The target is a stress-response A/B barrel domain-containing protein from Actinomycetota.

Target sequence: MIRSVIMVELRPGTSEQQVEAFRDALAAVPFERRRSFTFGRDLNLVEDTMDLVMISDFDDEDAYRAWMVDEAHRRVSRDLLHPIANRIVRGQFQL

Starting minibinder sequence: MERIFYFKDDDDEFLVRVDENGNARVYSVHNGEPYPLQELKVDSVDEEELKEVAKSVIKSWHV

The predicted pose of the binder on its target:
Amino acid sequence: MIRSVIMVELRPGTSEQQVEAFRDALAAVPFERRRSFTFGRDLNLVEDTMDLVMISDFDDEDAYRAWMVDEAHRRVSRDLLHPIANRIVRGQFQL
Amino acid sequence: MERIFYFKDDDDEFLVRVDENGNARVYSVHNGEPYPLQELKVDSVDEEELKEVAKSVIKSWHV
């Protein structure tokens, strides 16, 4: 099982409604090989943190690669992520 | 001197800003507004090659 950890720095002026629309749309993508999805706003407990934290578990590396090209996921990215994401950092590891 | 290339491919609209040294930035265009994505160093400032590099950036800008 592959765990993907992704953090997003939001663009200045991003609204709470934009973040919620993105979260809801990303969670709703019909992708059976995504076993879990966790989304949270960073708590800002220290300085110089990111804004969003996302954790998703995929069946295997092939499932993750299929996720990368999934059309519904790509539409969410284009329509809802690109307008709000200033920077993205990510890591994937084997569970 | 910077050059700006605008592209449309399938449902994606994007542009690339590039200087003479190959320092580039890809932007996703949504409702006429450019949103900066990745900065990168490119080997060529040829329009067709830049389009292919930028398409790769657009396709990889996801979670």

All structures were computed rather than measured, as was whether each swap strengthened, weakened or maintained binding.

## Variant 1: Trp61Phe

In the Trp61Phe variant, predicted recognition of the target was about equal to that of the parent (the best design so far, here the starting binder). In the binder's C-terminal loop, phenylalanine kept the backbone hydrogen bond to target His82 and the packing against His82 and Ile88, but lost contact with Arg87. A smaller aromatic ring apparently sufficed, and Trp61 was retained.

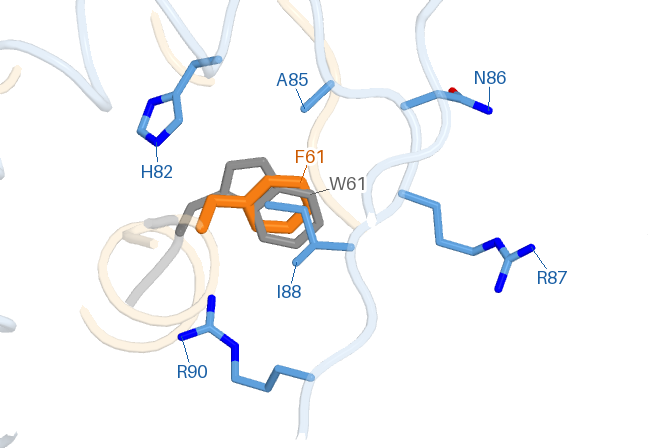
Trp61Phe (old side chain gray, new orange) is shown with target residues in blue, including His82, Arg87 and Ile88. Dashes in these pictures mark polar contacts in a single prediction; some don't hold up in repeat predictions, and the text doesn't count them.

## Variant 2: Leu37Met

Leu37Met essentially left predicted binding as it was. Both side chains lay against target His82 from the binder's fourth strand, suggesting that either nonpolar shape could serve. The parent was unchanged.

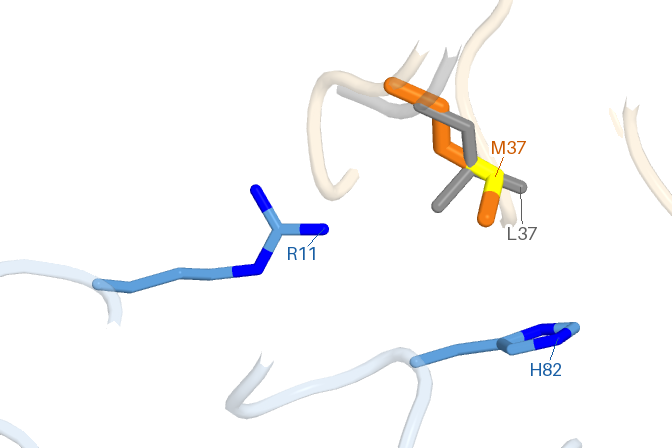
Leu37Met is shown with target Arg11 and His82.

## Variant 3: Asp11Glu/His62Ser

The Asp11Glu/His62Ser variant was classified computationally as affinity-enhancing. Binder loop residue 11 only grazed target Arg78 before and after. Ser62 kept the backbone hydrogen bond to target Arg90 but gave up the histidine's packing against Met68, His73 and Ser77. These contacts did not explain the gain, and neither swap could be credited alone. Both were carried forward.

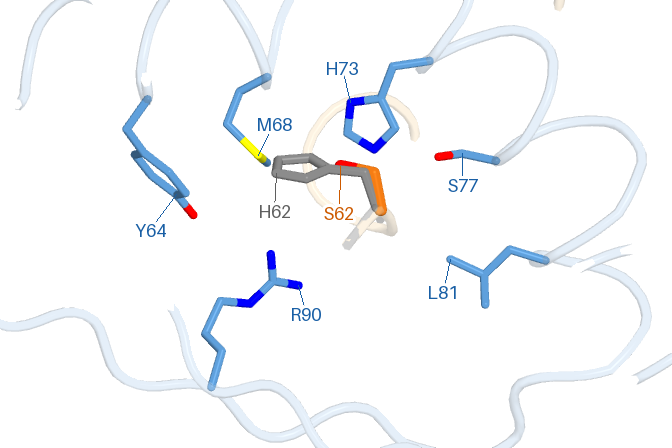
His62Ser is shown with target Met68, His73, Ser77 and Arg90.

## Variant 4: Ile58Val

For Ile58Val, the prediction was that binding stayed roughly level. This position in the binder's helix scarcely reached target His82 with either residue, so shortening it probably removed little. Binder Asp12 lost a salt bridge to target Arg74 without evident cost. Ile58 was kept.

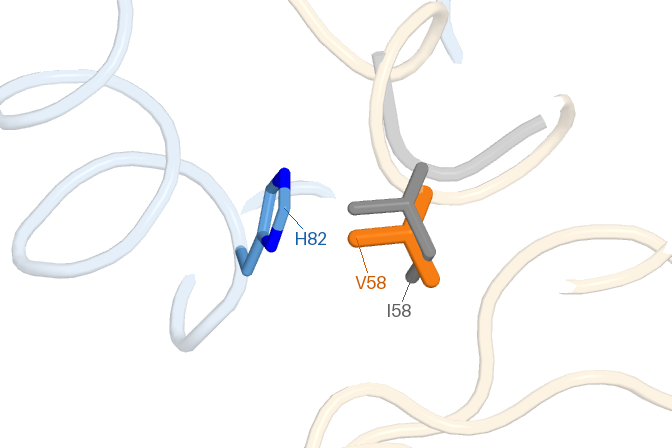
Ile58Val is shown with target His82.

## Variant 5: Ile58Gln/Ser60Arg

With Ile58Gln/Ser60Arg, modelled recognition was poorer than in the parent. Gln58 made fuller contact with target His82, and Arg60 preserved the backbone hydrogen bond to target Arg90, so the contacts offered no clear cause. Placing a positive charge near Arg90, or making a nonpolar helix position polar, may have been unfavorable. Neither swap was adopted.

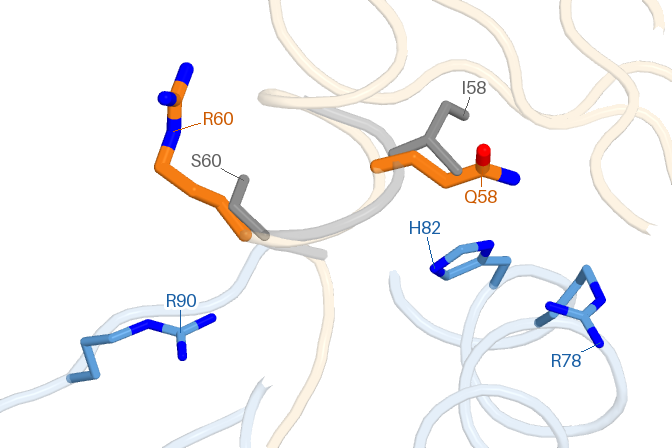
Ile58Gln/Ser60Arg is shown with target Arg78, His82 and Arg90.

## Variant 6: Lys59Met

The effect of Lys59Met was to boost predicted binding. The lysine, in the binder's helix, had held a positive charge close to target Arg74. Methionine, similarly long but neutral, packed against that arginine, probably relieving repulsion while maintaining contact. This variant became the parent.

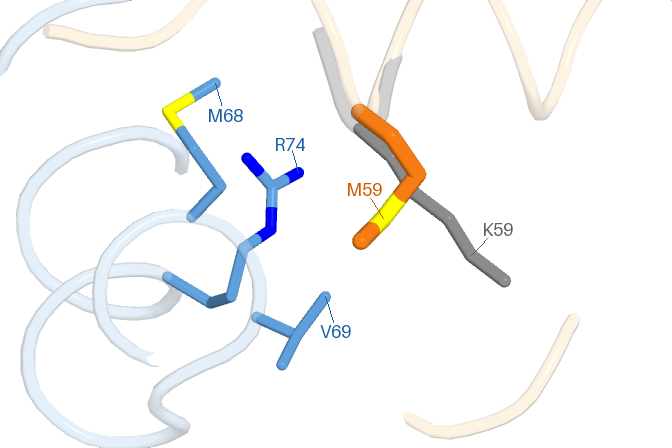
Lys59Met is shown with target Met68, Val69 and Arg74.

## Variant 7: Val63Pro

Val63Pro fell in the class predicted to enhance affinity. The binder's terminal valine had occupied a hydrophobic pocket formed by target Ile6, Phe22, Leu26, Met54 and Leu81. Proline exchanged Ile6 and Met54 for His73 and Ser77 and kept the backbone hydrogen bond to target Trp67.

Nearby, binder Trp61 gained packing against target Ala85 and Asn86, although its hydrogen bond to Ala85 was lost, as was that of binder Ser62 to target Arg90. The rigid, nonpolar ring may have steadied the tail in the pocket. The swap was carried forward.

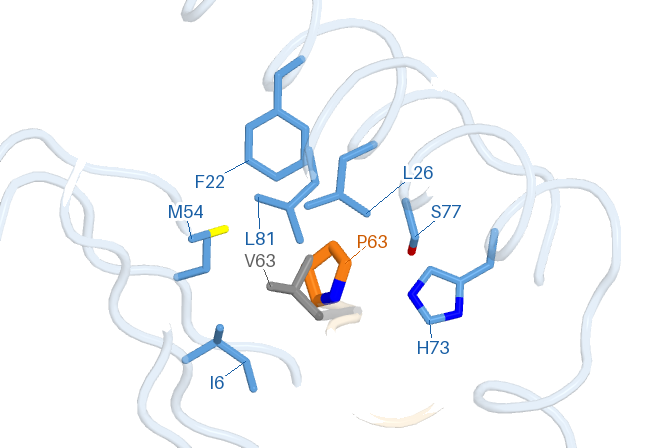
Val63Pro is shown with target Ile6, Phe22, Leu26, Met54, His73, Ser77 and Leu81.

## Variant 8: Pro36Leu/Ser60Ala

The computed call for Pro36Leu/Ser60Ala was that binding went down. On the binder's fourth strand, Leu36 kept the backbone hydrogen bond to target Arg11 but lacked the proline's packing against it. Ala60 lost the serine's backbone and side-chain hydrogen bonds to target Arg90. Either loss could have contributed, and the pair was discarded.

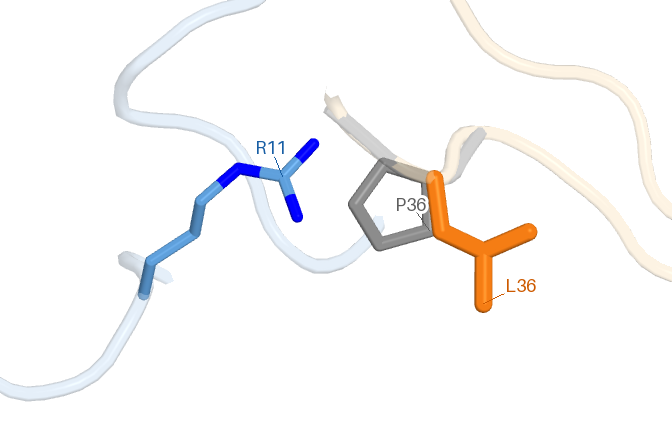
Pro36Leu is shown with target Arg11.

## Variant 9: Pro36Leu

With Pro36Leu alone, predicted recognition was poorer than in the parent. Packing against target Arg11 again disappeared while the backbone hydrogen bond survived, and binder Pro63 lost contact with target Ser77. The proline ring probably offered Arg11 a better surface or held the strand in a suitable shape. Pro36 was retained.

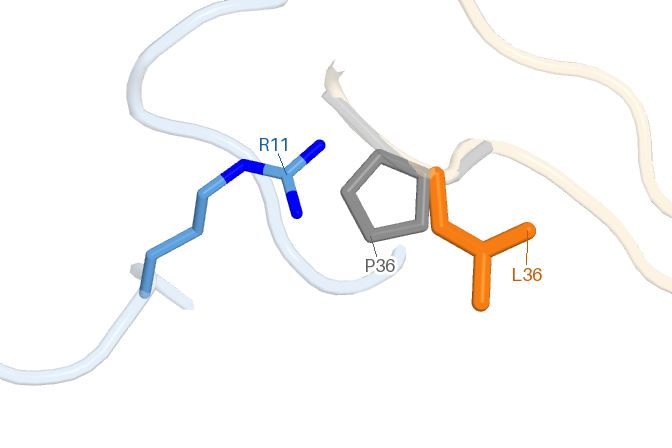
Pro36Leu is shown with target Arg11.

## Variant 10: Pro63Gln

Pro63Gln sharply reduced predicted binding. Glutamine formed a hydrogen bond to target Ser56, but kept only Leu26 among the proline's packing partners and lost the backbone bond to Trp67. A flexible, polar side chain appeared poorly suited to this largely hydrophobic pocket. The parent stood.

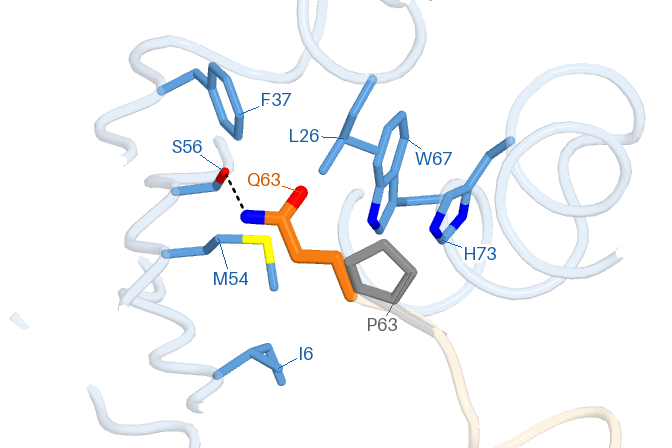
Pro63Gln is shown with target Leu26, Ser56, Trp67 and His73.

## Variant 11: Ser60Ala

Ser60Ala was classified as approximately neutral for computed affinity. Alanine, at the end of the binder's helix, gave up the hydrogen bonds to target Arg90 and only brushed Ile88 and Arg90. Those bonds therefore seemed dispensable, leaving Pro36Leu as the likely cause of the decline in variant 8. Ser60 stayed in the parent.

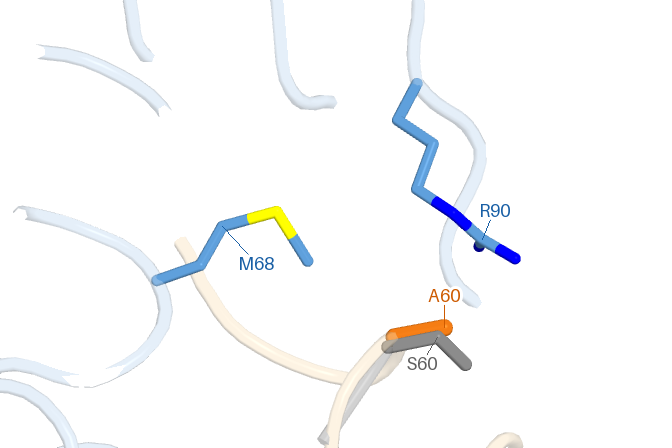
Ser60Ala is shown with target Met68 and Arg90.

## Variant 12: Asp12Phe/Trp61Phe

For Asp12Phe/Trp61Phe, the prediction was a fall in binding. Asp12, on the binder's second strand, had formed salt bridges with target Arg74 and Arg78, whereas phenylalanine merely rested against Arg78. Binder Glu11 switched its salt bridge from Arg78 to Arg74, and Phe61 kept the tryptophan's contacts except target Asn86.

Because Trp61Phe had been tolerated in an earlier parent, the lost charge was the likelier cause, although Asp12Phe was not tested alone. Neither swap was kept.

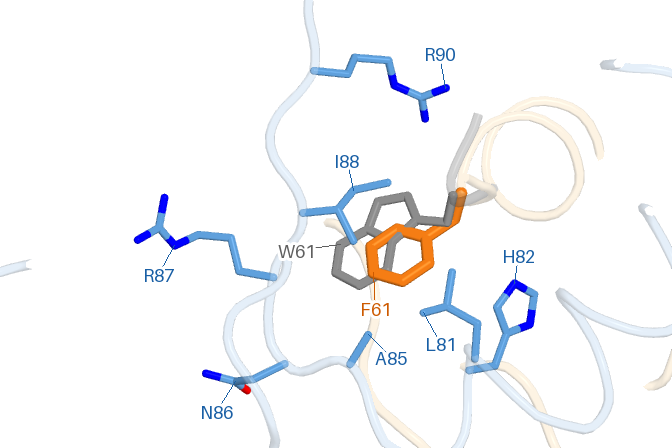
Trp61Phe is shown with target His82, Ala85, Asn86, Arg87 and Ile88.

## Variant 13: Pro63His

In the Pro63His variant, modelled recognition was far poorer than in the parent. Histidine kept the backbone bond to target Trp67, hydrogen-bonded to Ser56 and reached Ser4, Ile6, Phe37, Met54 and Ile55, but left Phe22, His73, Ser77 and Leu81. The new contacts probably could not offset burying a larger, polar ring. Pro63 was retained.

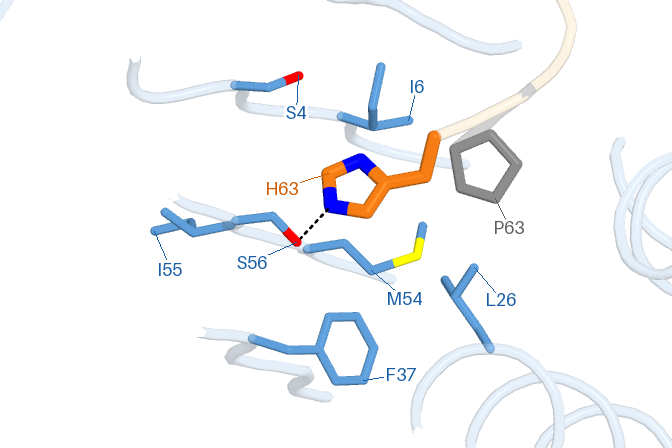
Pro63His is shown with target Ser4, Ile6, Leu26, Phe37, Met54, Ile55 and Ser56.

## Variant 14: Pro63Arg

Pro63Arg greatly weakened predicted binding. The arginine could not be placed reliably, so its contacts could not be interpreted. A long, charged side chain would be expected to fit badly where proline had nestled among target Phe22, Leu26 and Leu81. The swap was discarded.

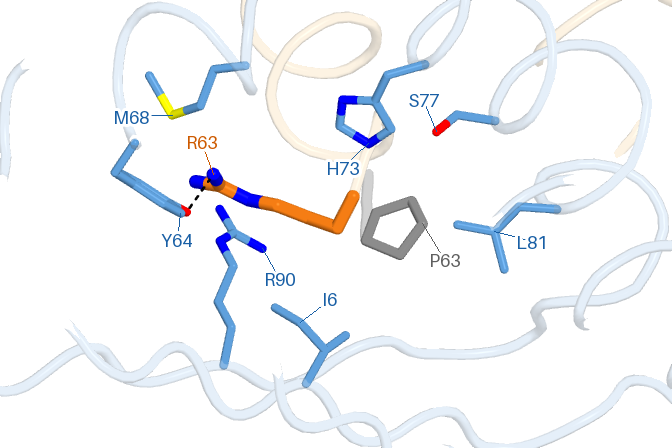
Pro63Arg is shown with target Ile6, Tyr64, Met68, His73, Ser77, Leu81 and Arg90.

## Variant 15: Ser60Gly

Ser60Gly was classed as affinity-reducing in the prediction. Glycine kept the backbone hydrogen bond to target Arg90 and lost the side-chain one. Since alanine had been tolerated without either, the missing bond was an unlikely explanation; glycine may instead have loosened the end of the binder's helix. The parent was unchanged.

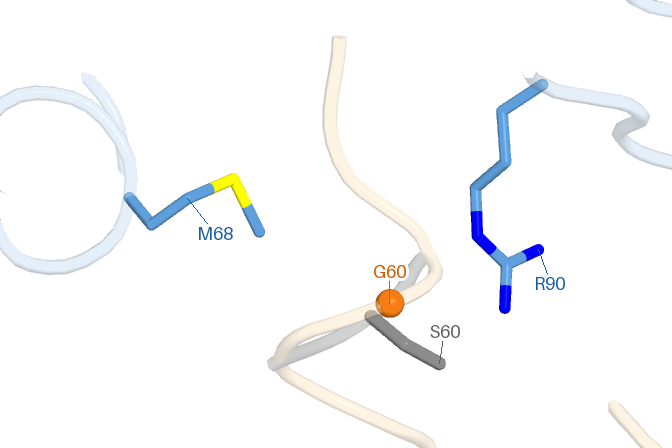
Ser60Gly is shown with target Met68 and Arg90.

## Variant 16: His30Val

The call for His30Val was that computed binding went up. The histidine, on the binder's third strand, had hydrogen-bonded to target Asp79 and lain against Asp79 and Pro83. Valine left Asp79 and packed against Arg78 and Pro83. Its strand-favoring shape and nonpolar contact may have outweighed the lost bond. This variant became the parent.

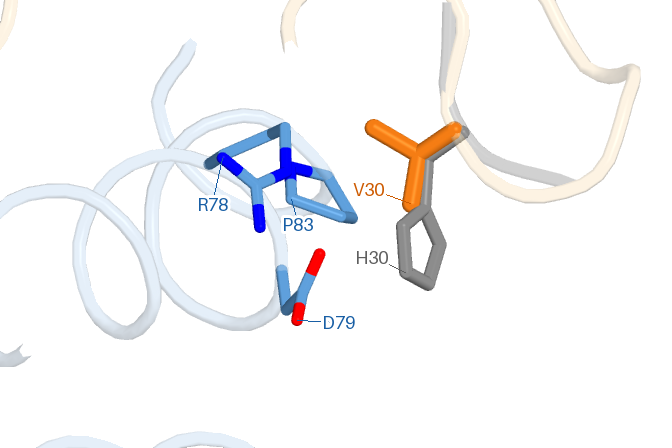
His30Val is shown with target Arg78, Asp79 and Pro83.

## Variant 17: Asp43Asn/Glu47Arg

With Asp43Asn/Glu47Arg, predicted recognition was comparable to that of the parent. Neither position, in a binder loop and the helix respectively, made persistent contact with the target before or after, which probably explained why the shift in charge mattered little. The swaps were not adopted.

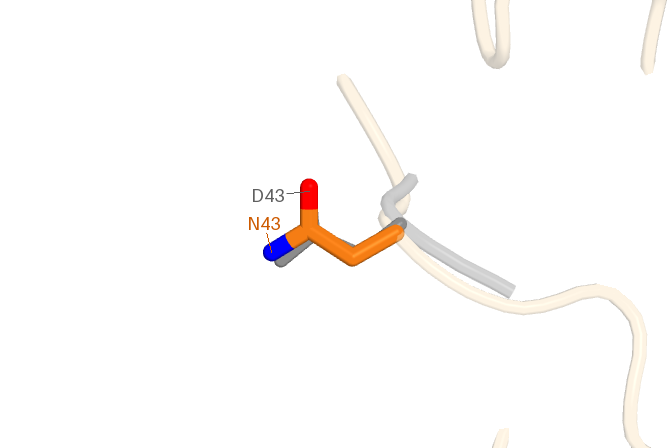
Asp43Asn is shown, with no target residue near enough to be drawn.

## Variant 18: Pro63Glu

The effect of Pro63Glu was to reduce predicted binding. Glutamate packed against target Leu26 and Met54 and added hydrogen bonds to Ser56, Trp67 and His73, while binder Ser62 regained its backbone bond to target Arg90. However, packing against target Ile6, Phe22 and Leu81 was lost, and the added bonds probably did not repay the cost of burying a charge. Pro63 was kept.

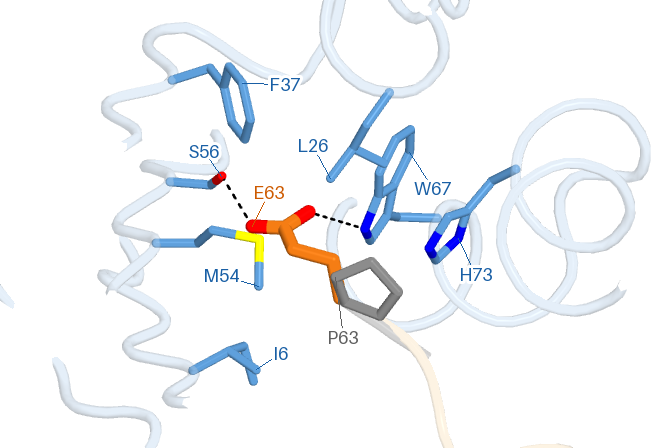
Pro63Glu is shown with target Ile6, Leu26, Met54, Ser56, Trp67 and His73.

## Final design and target preferences

The best design was variant 16, carrying Asp11Glu/His30Val/Lys59Met/His62Ser/Val63Pro. Its predicted binding was far better than that of the starting binder, and its interface was modelled with confidence.

Final sequence: MERIFYFKDDEDEFLVRVDENGNARVYSVVNGEPYPLQELKVDSVDEEELKEVAKSVIMSWSP

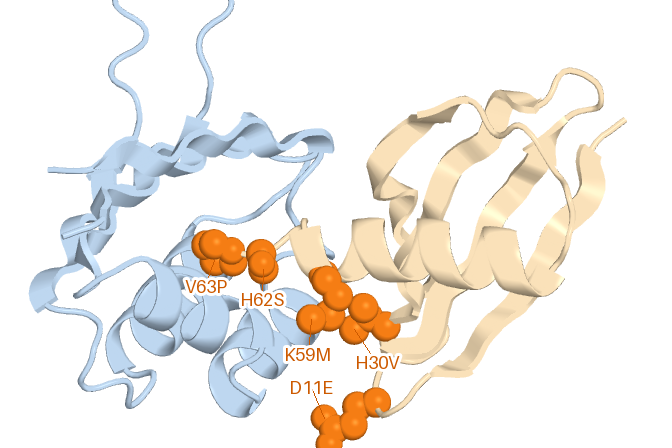
The final complex is shown with the target in pale blue, the binder in pale orange and the changed side chains as orange spheres.

The predictions favored a compact, nonpolar residue at binder position 63, with proline the best tried, filling the pocket of target Ile6, Phe22, Leu26 and Leu81. Around target His82 and Pro83, they favored an aromatic residue at binder position 61, leucine or methionine at 37 and valine at 30; binder Ser28 and Tyr35 also contacted this patch but were not varied.

Near target Arg74 and Arg78, the preferred designs had neutral methionine at binder position 59 and acidic residues at 11 and 12, although these acids were never varied alone and Glu11 arrived together with Ser62. Proline was preferred at binder position 36, against target Arg11, and serine or alanine at 60, beside target Arg90.

The predictions argued against lysine at binder position 59, leucine at 36, glycine at 60, probably the loss of the acid at 12, and above all polar or charged residues at 63, even when these made new hydrogen bonds.